The target is an ESAT-6-like protein from Thermogemmatispora sp.

Target sequence: MSDLILFAPQRLLYASRSISERTQHLQQRTPSLLDEINSISQQLPSEYYEQAYWQIMRARAFLNRSMEIRDRICMFLESAATAAQQLDQDLAQTFSDYSSSNKQ

Starting minibinder: EEEEEEEEEEEEEEEEEEEEDEDDDDDDLSEKQRKFKRNLRELISILIEQLRITDLALLIIKVVSGEDEDEFYKEYSDDVAELIKILNDIISL

Modelled complex:
């Protein structure tokens, strides 16, 4: 069953905004943390530098994929909200046209 | 000199367990190692929160669309597997 069929555009937009805001909080913390890890690792024995480099590379790839997924989800929710609003308008227009042009 | 907080237990994500400076002989190196590990644990926390946000988003899409978006779930499953590997590697330190 799809809540999209229920035509709740404001819920979809609220969900998209909530996801984006939580993502923004994480984006604000992440770059400085990765820089700190890299900086500290350069002051440690080379095995720590290799670990930091490896974990930083994996974390960045992970964060990029997760961010792309969330961006696509937010775009999907916003498009669904727009489509729900348009479907309501088209349906109302179709019923109006049908009523006006009923020739039977 | 005081350590910001003297909380005795471990809820220090703020309090470090009132790290009384364990005073290893190579204090500078040990302090950098502890900070490195603490930062890696914070990174793990960020990665876990990213998964939680994505999991919430997938749930919302499932509710909204009435069907699972298989491509998103596959990407999420791959991310979970990678996070587990990252956790295992960090714990080995």
């Amino acid at each position: 069953m799809s809540d999209l069929i229920l035509f709740a555009p404001q819920r979809l937009l609220y969900a998209s905004r909530s996801i984006s805001e939580r993502t923004q909080h994480l984006q604000q913390r992440t770059p400085s943390l990765l820089d700190e890890i890299n900086s500290i690792s350069q002051q440690l024995p080379s095995e720590y530098y290799e670990q930091a480099y490896w974990q930083i590379m994996r974390a960045r790839a992970f964060l990029n994929r997760s961010m792309e997924i969330r961006d696509r989800i937010c775009m999907f929710l916003e498009s669904a909200a727009t489509a729900a609003q348009q479907l309501d308008q088209d349906l109302a227009q179709t019923f109006s046209d049908y009523s006006s042009s009923n020739k039977q | 000199e005081e350590e910001e907080e003297e909380e005795e237990e471990e809820e220090e994500e703020e309090e470090e367990e009132e790290e009384e400076d364990e005073d290893d002989d190579d204090d500078d190196l040990s302090e950098k190692q502890r900070k490195f590990k603490r930062n890696l644990r914070e990174l793990i926390s960020i990665l876990i929160e990213q998964l939680r946000i994505t999991d919430l988003a997938l749930l919302i899409i499932k509710v909204v669309s009435g069907e699972d978006e298989d491509e998103f779930y596959k990407e999420y499953s791959d991310d979970v597997a990678e996070l587990i590997k990252i956790l295992n590697d960090i714990i080995s330190l």

All structures and binding outcomes here are computed predictions, and none has been checked by experiment.

## Design 1: Q33K

Binder Q33 hydrogen-bonds to the target's Y48 and rests against it. What happens when it becomes lysine?

Predicted affinity stays about the same, so the starting design remains the template for further substitutions. K33 loses Y48 and only grazes the target's L44, which suggests that the hydrogen bond contributes little.

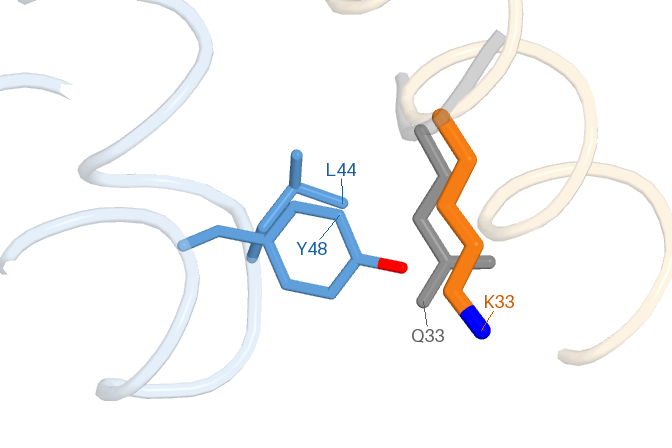
Q33K near target L44 and Y48, with the old side chain in gray, the new one in orange and target residues in blue. Dashes in these pictures mark polar contacts in a single prediction; a bond that most other predictions lack is treated as absent in the text.

## Design 2: E20A, N39D, F72L

Binder E20 sits in a loop with no lasting target contact, N39 lies against target L33 and I37, and F72 against target R72 and I73. How does replacing all three play out?

Predicted affinity increases, and this becomes the template. A20 stays free, D39 keeps its neighbors while approaching the like-charged target E36, and L72 just brushes target R72. These contacts don't explain the gain. A new hydrogen bond from binder Q50 to target S66 may help, but no single substitution can take the credit.

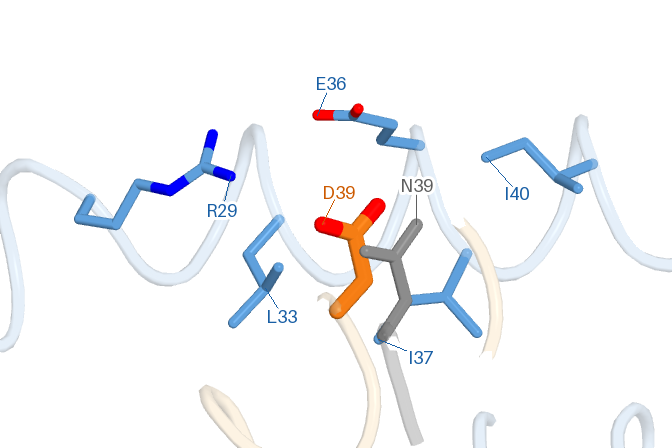
N39D among target R29, L33, E36, I37 and I40.

## Design 3: K37E, E75D, L83F

Binder K37 and E75 skim target Y48 and R65, respectively, while L83 nestles among target Q55, R58, A59 and F62. What comes of a reversed charge, a shorter acid and an aromatic ring?

The combination decreases predicted affinity. E37 has no stable partner, D75 still skims R65, and F83 retains only F62. The ring may fit poorly where leucine sat, though the other substitutions could also be responsible.

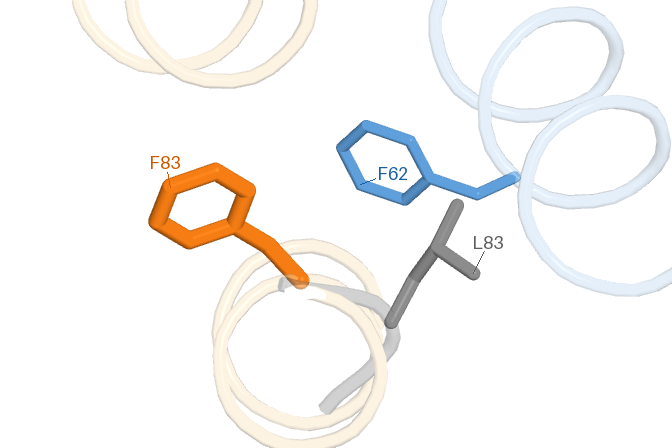
L83F beside target F62, with the old binder superimposed on the new pose.

## Design 4: I60R

I60, on the binder's second helix, makes a hydrophobic contact with target L77. How does arginine fare here?

Predicted affinity decreases. R60 lies against target A15 instead and finds no salt bridge, while binder Q50 loses its hydrogen bond to target S66. A charged group is probably costly on this nonpolar patch.

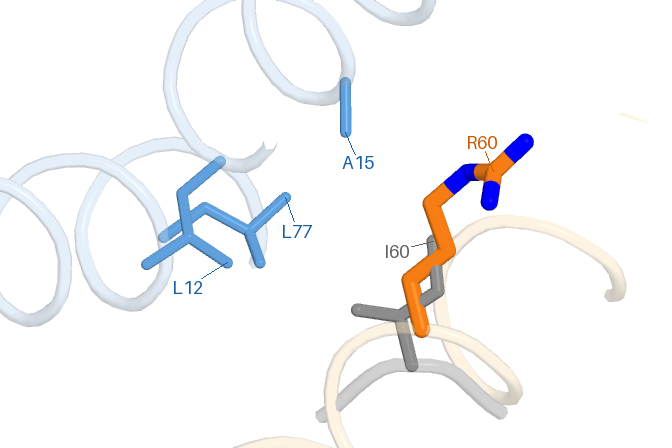
I60R with target L12, A15 and L77.

## Design 5: Y76L

On the binder's third helix, Y76 hydrogen-bonds to target S66 and leans on both S66 and I69. What does leucine do in its place?

It increases predicted affinity, and Y76L joins the template. L76 gives up the hydrogen bond but touches target F62, R65 and I69, and binder L47 gains contact with F62. The smaller, nonpolar side chain likely lets the helices settle together more snugly.

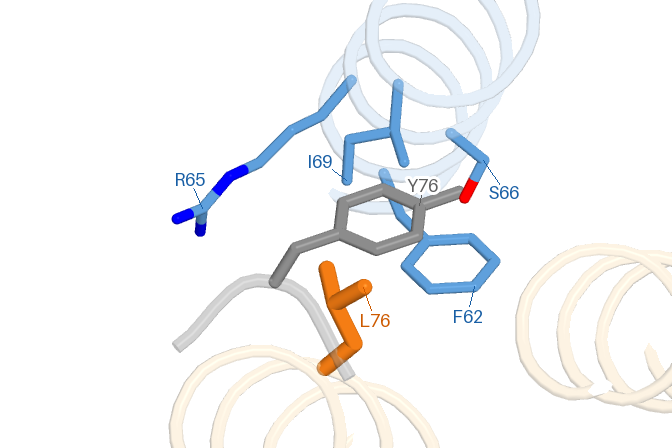
Y76L with target F62, R65, S66 and I69.

## Design 6: A57W, I60Y, L76Y

Binder A57 touches target I19 and I73, I60 meets target L77, and L76 lies against target F62, R65 and I69. What if all three become aromatic?

Predicted affinity decreases sharply. W57 adds target R70, Y60 trades L77 for target L12 and A15, and Y76 recovers its hydrogen bond to target S66. Undoing Y76L plausibly accounts for part of the loss, and the other rings may crowd the interface.

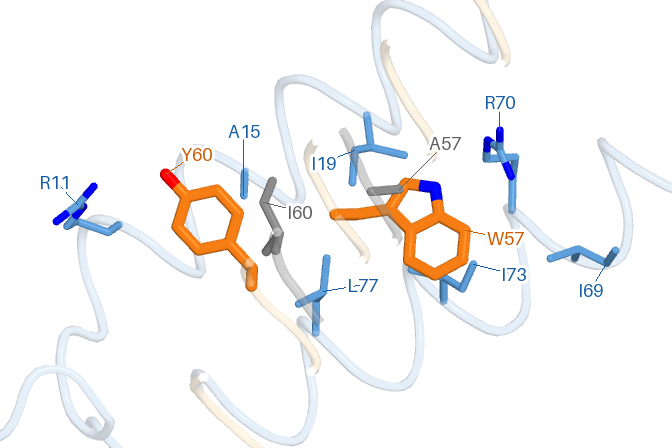
A57W and I60Y amid target R11, A15, I19, I69, R70, I73 and L77.

## Design 7: F36H, L72Y, L83E

Binder F36 is cradled by target I37, I40, S41, L44, Y48 and A52. Binder L72 touches target I69, and L83 touches target Q55, R58 and A59. How do more polar side chains perform at these sites?

The result is a large decrease in predicted affinity. H36 hydrogen-bonds to S41 but loses Y48 and A52, Y72 keeps I69, and E83 forms a salt bridge with R58 while touching target F62. The new polar bonds apparently cannot repay the lost hydrophobic packing, although the individual effects are unresolved.

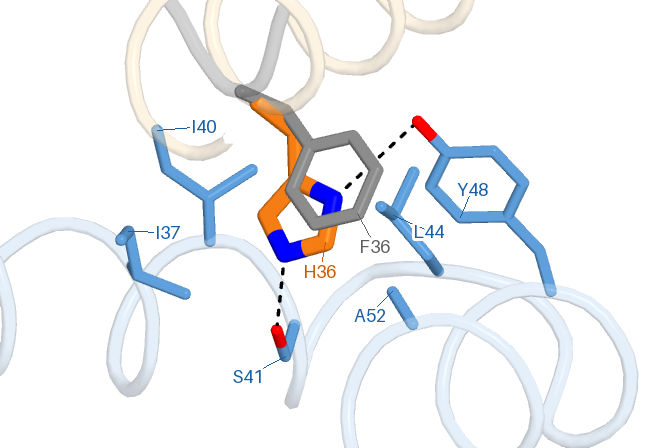
F36H surrounded by target I37, I40, S41, L44, Y48 and A52.

## Design 8: Q33S, K35Y, E82D

Binder Q33 grazes target L44 and Y48, K35 pairs with target E36 and rests on I40, and E82 pairs with target R58. What follows from changing these polar residues?

Predicted affinity hardly moves, and the template stays. S33 hydrogen-bonds to Y48, Y35 only brushes I40, and D82 switches its salt bridge to target R65. Binder R38 takes over the pairing with E36, so these polar links seem readily interchangeable.

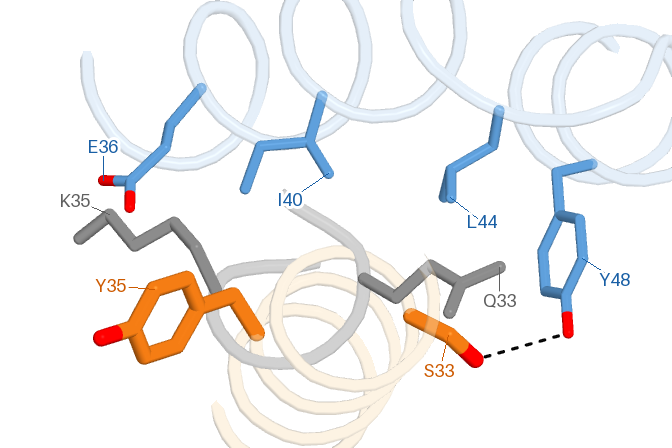
Q33S and K35Y near target E36, I40, L44 and Y48.

## Design 9: A57L

The methyl group of binder A57 sits against target I19 and I73. What is the effect of enlarging it to leucine?

Predicted affinity decreases. L57 keeps both neighbors and reaches target R70, but farther along the binder helix, L43 loses target A59 and L47 loses target F62. Extra bulk here may lever the helix out of place, a reading that also fits the design containing A57W.

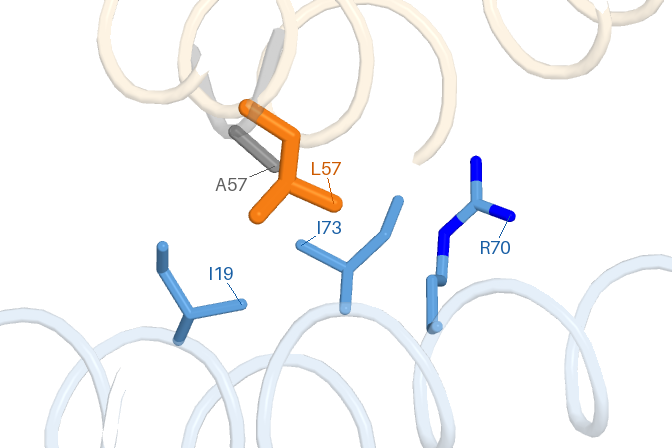
A57L against target I19, R70 and I73.

## Design 10: F36Y, L56D, V63F

Binder F36 fills the pocket around target I37 and Y48, L56 lightly touches target R22, and V63 meets target F7. Where does this trio of substitutions lead?

Predicted affinity is essentially unchanged, and none is carried forward. Y36 keeps the pocket contacts except target I40, D56 gains a salt bridge with R22, and F63 has no persistent contact. The pocket appears to accept tyrosine, though gains and losses could be cancelling.

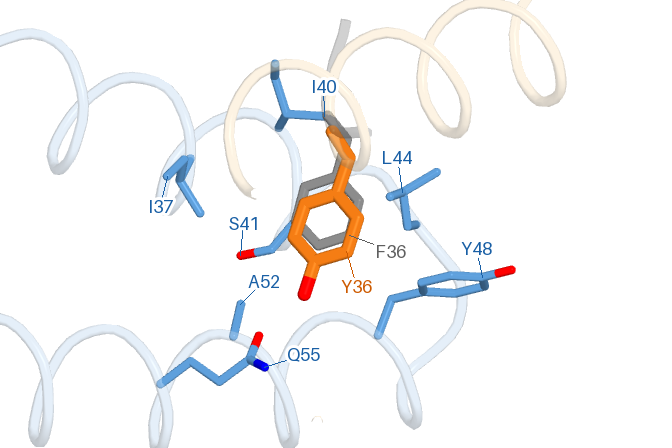
F36Y among target I37, I40, S41, L44, Y48, A52 and Q55.

## Design 11: E75D

In the template, binder E75 forms a salt bridge with target R65. Does shortening it by one carbon matter?

It does: predicted affinity decreases. D75 pairs with target R72 instead, and binder L43, L47 and A57 lose their respective contacts with target A59, F62 and I19. Although other contacts appear, the shorter acid may favor a less comfortable alignment. It could also have contributed to the loss in design 3.

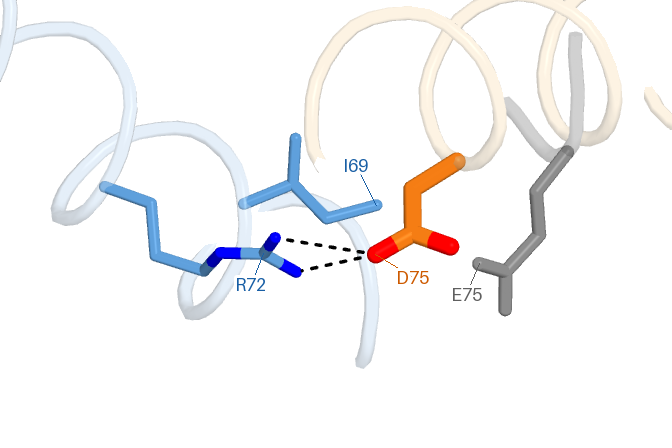
E75D near target I69 and R72, with the old binder overlaid on the new pose.

## Design 12: Q33K, E42R, A57G

Binder Q33 skims target L44 and Y48, E42 pairs with target R29 and touches L33, and A57 meets target I19 and I73. What do two positive charges and a glycine bring?

Together they increase predicted affinity, giving a new template. K33 rests on Y48, R42 keeps L33 without the salt bridge, and G57 only grazes its neighbors. Binder I46 and Q50 gain target L26 and T23, respectively. Glycine may permit a closer approach, consistent with the losses for bulky residues at 57. Still, its effect isn't isolated, and only Q33K has been tried alone, with little change.

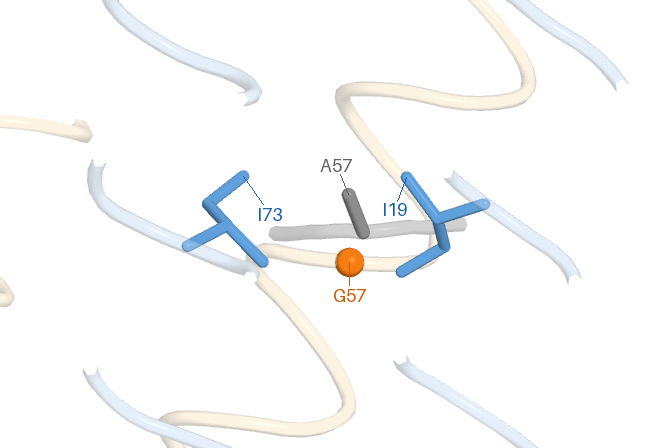
A57G opposite target I19 and I73.

## Design 13: D25G, L51F, L83I

Binder D25 is a loop residue without a regular target partner, L51 brushes target F62, and L83 now lies against target F62, R65, S66 and I69. How does the interface respond to these substitutions?

Predicted affinity holds roughly level, leaving the template in place. G25 remains free, F51 engages F62 more fully, and I83 sits against target R58 and A59. Position 83 seems to tolerate another aliphatic side chain, at least in this combination.

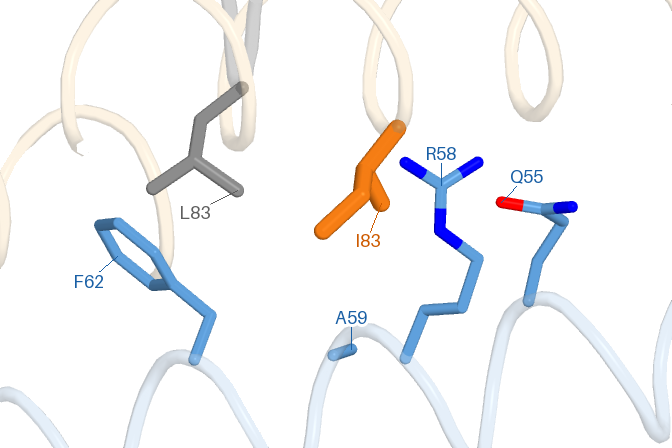
L83I with target Q55, R58, A59 and F62, the old binder superimposed on the new pose.

## Design 14: E49R, E75G, L76V

Binder E49 touches target L26, E75 now pairs with target R72, and L76 rests on target I69 and R72. What happens when the first reverses charge and the other two shrink?

A decrease in predicted affinity follows. R49 still touches L26, but G75 loses contact and V76 shifts to target F62. The missing salt bridge and reduced packing on the third helix are plausible causes, in line with the earlier sensitivity of position 75.

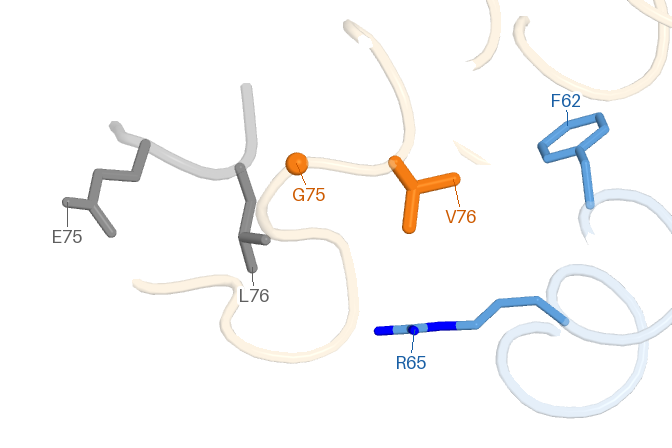
L76V and E75G near target F62 and R65, with the old binder placed on the new pose.

## Design 15: L29E, I61A, N88E

Binder L29 grazes target Q43, L44 and P45, I61 presses against target I73 and F76, and N88 has no consistent contact. How do two acids and an alanine compare?

They decrease predicted affinity. E29 still brushes L44 and P45, E88 stays free, and A61 no longer reaches the target. Losing the isoleucine's hydrophobic contacts is the likeliest explanation, though I61A is not tested alone.

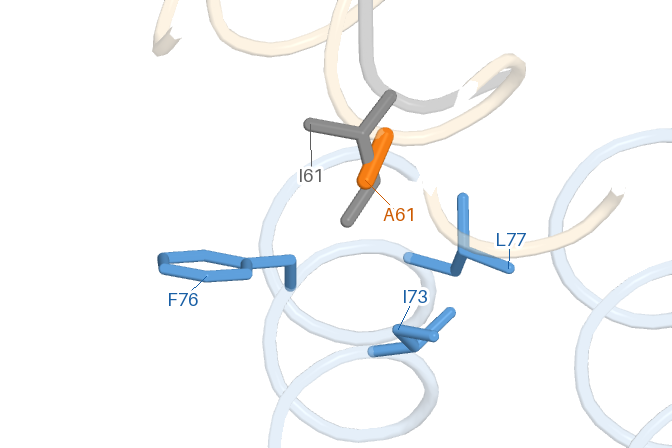
I61A facing target I73, F76 and L77.

## Design 16: I86K

Binder I86 lies against target R58 and F62. What difference does a lysine make?

Very little changes in predicted affinity, and the template is kept. K86 contacts target Q55 instead. Near the end of the helix, lysine may be able to pack with its carbon chain while leaving its charge in water.

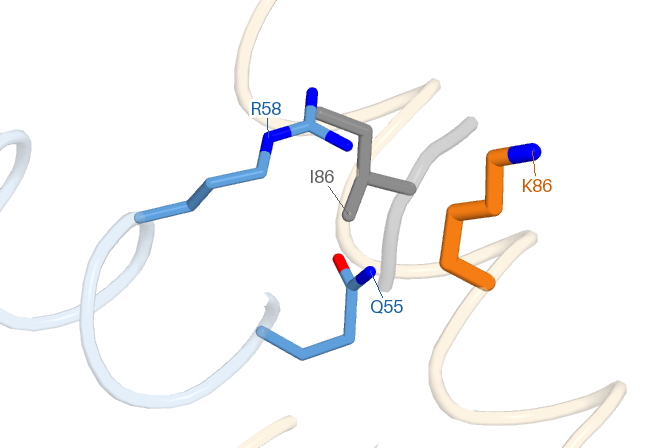
I86K beside target Q55 and R58, with the old binder overlaid on the new pose.

## Design 17: K32R, L43R, I46V

Binder K32 hydrogen-bonds to target Q43 and touches L44, L43 sits among target L33, L34, I37 and A59, and I46 meets target L26. What results from two arginines and a valine?

Predicted affinity decreases steeply, and the binder adopts a different pose. R32 now touches target L87 and pairs with target D90, R43 lands on target F76, and V46 has no stable contact. A charge in the hydrophobic seat of L43 probably disrupts the original arrangement, although the other substitutions may contribute.

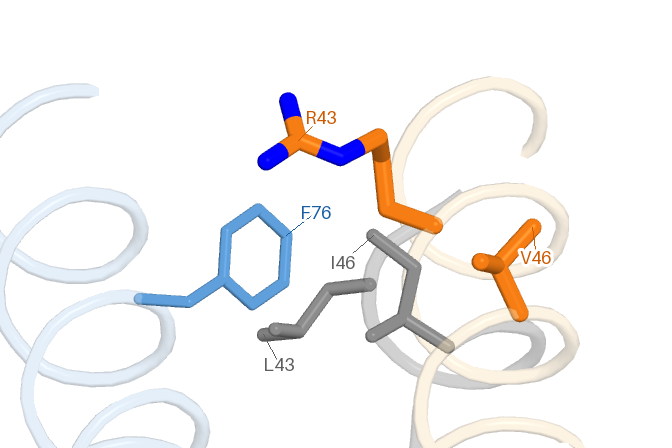
L43R and I46V with target F76, the old binder superimposed on the new pose.

## What this target wants

The best binder overall is design 12, whose predicted affinity is far above that of the start. It carries E20A, Q33K, N39D, E42R, A57G, F72L and Y76L.

Final sequence: EEEEEEEEEEEEEEEEEEEADEDDDDDDLSEKKRKFKRDLRRLISILIEQLRITDLGLLIIKVVSGEDEDELYKELSDDVAELIKILNDIISL

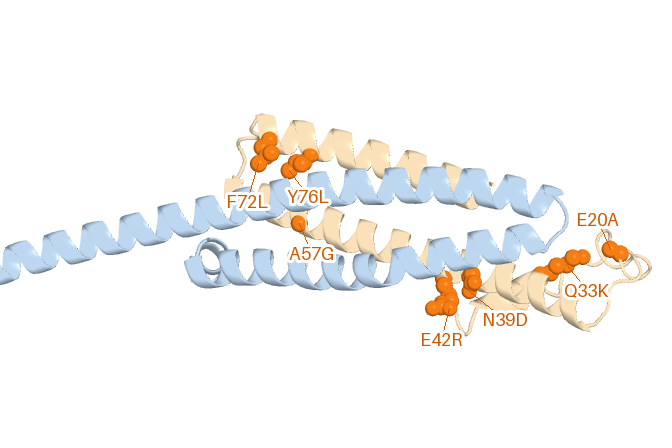
The final complex, with the target in pale blue, the binder in pale orange and side chains that differ from the start as orange spheres.

The predictions favor a long hydrophobic stripe on the binder's second helix. An aromatic residue at 36, phenylalanine or perhaps tyrosine, fills the pocket around target I37, L44 and Y48. Binder L43, I46 and L47 cover the nonpolar middle, and I61 reaches target I73 and F76. Binder position 57 does best small, as glycine or alanine, and position 60 prefers isoleucine to arginine. Alongside this stripe, binder Q50 and T54 hydrogen-bond to target S66.

On the binder's third helix, the models favor leucine at 76 and an aliphatic residue at 83, near target F62 and I69. Binder E75, D79 and E82 complement target R65 and R72, with glutamate preferred over aspartate at 75. Binder positions 33 and 86 appear more forgiving.

The predictions argue against bulk at 57, arginine at 60 and a shorter side chain at 75. With less certainty, because these substitutions come in groups, they also discourage charges at 43 or 83, histidine at 36 and alanine at 61. An added hydrogen bond or salt bridge seems a poor trade when it costs well-fitted hydrophobic packing.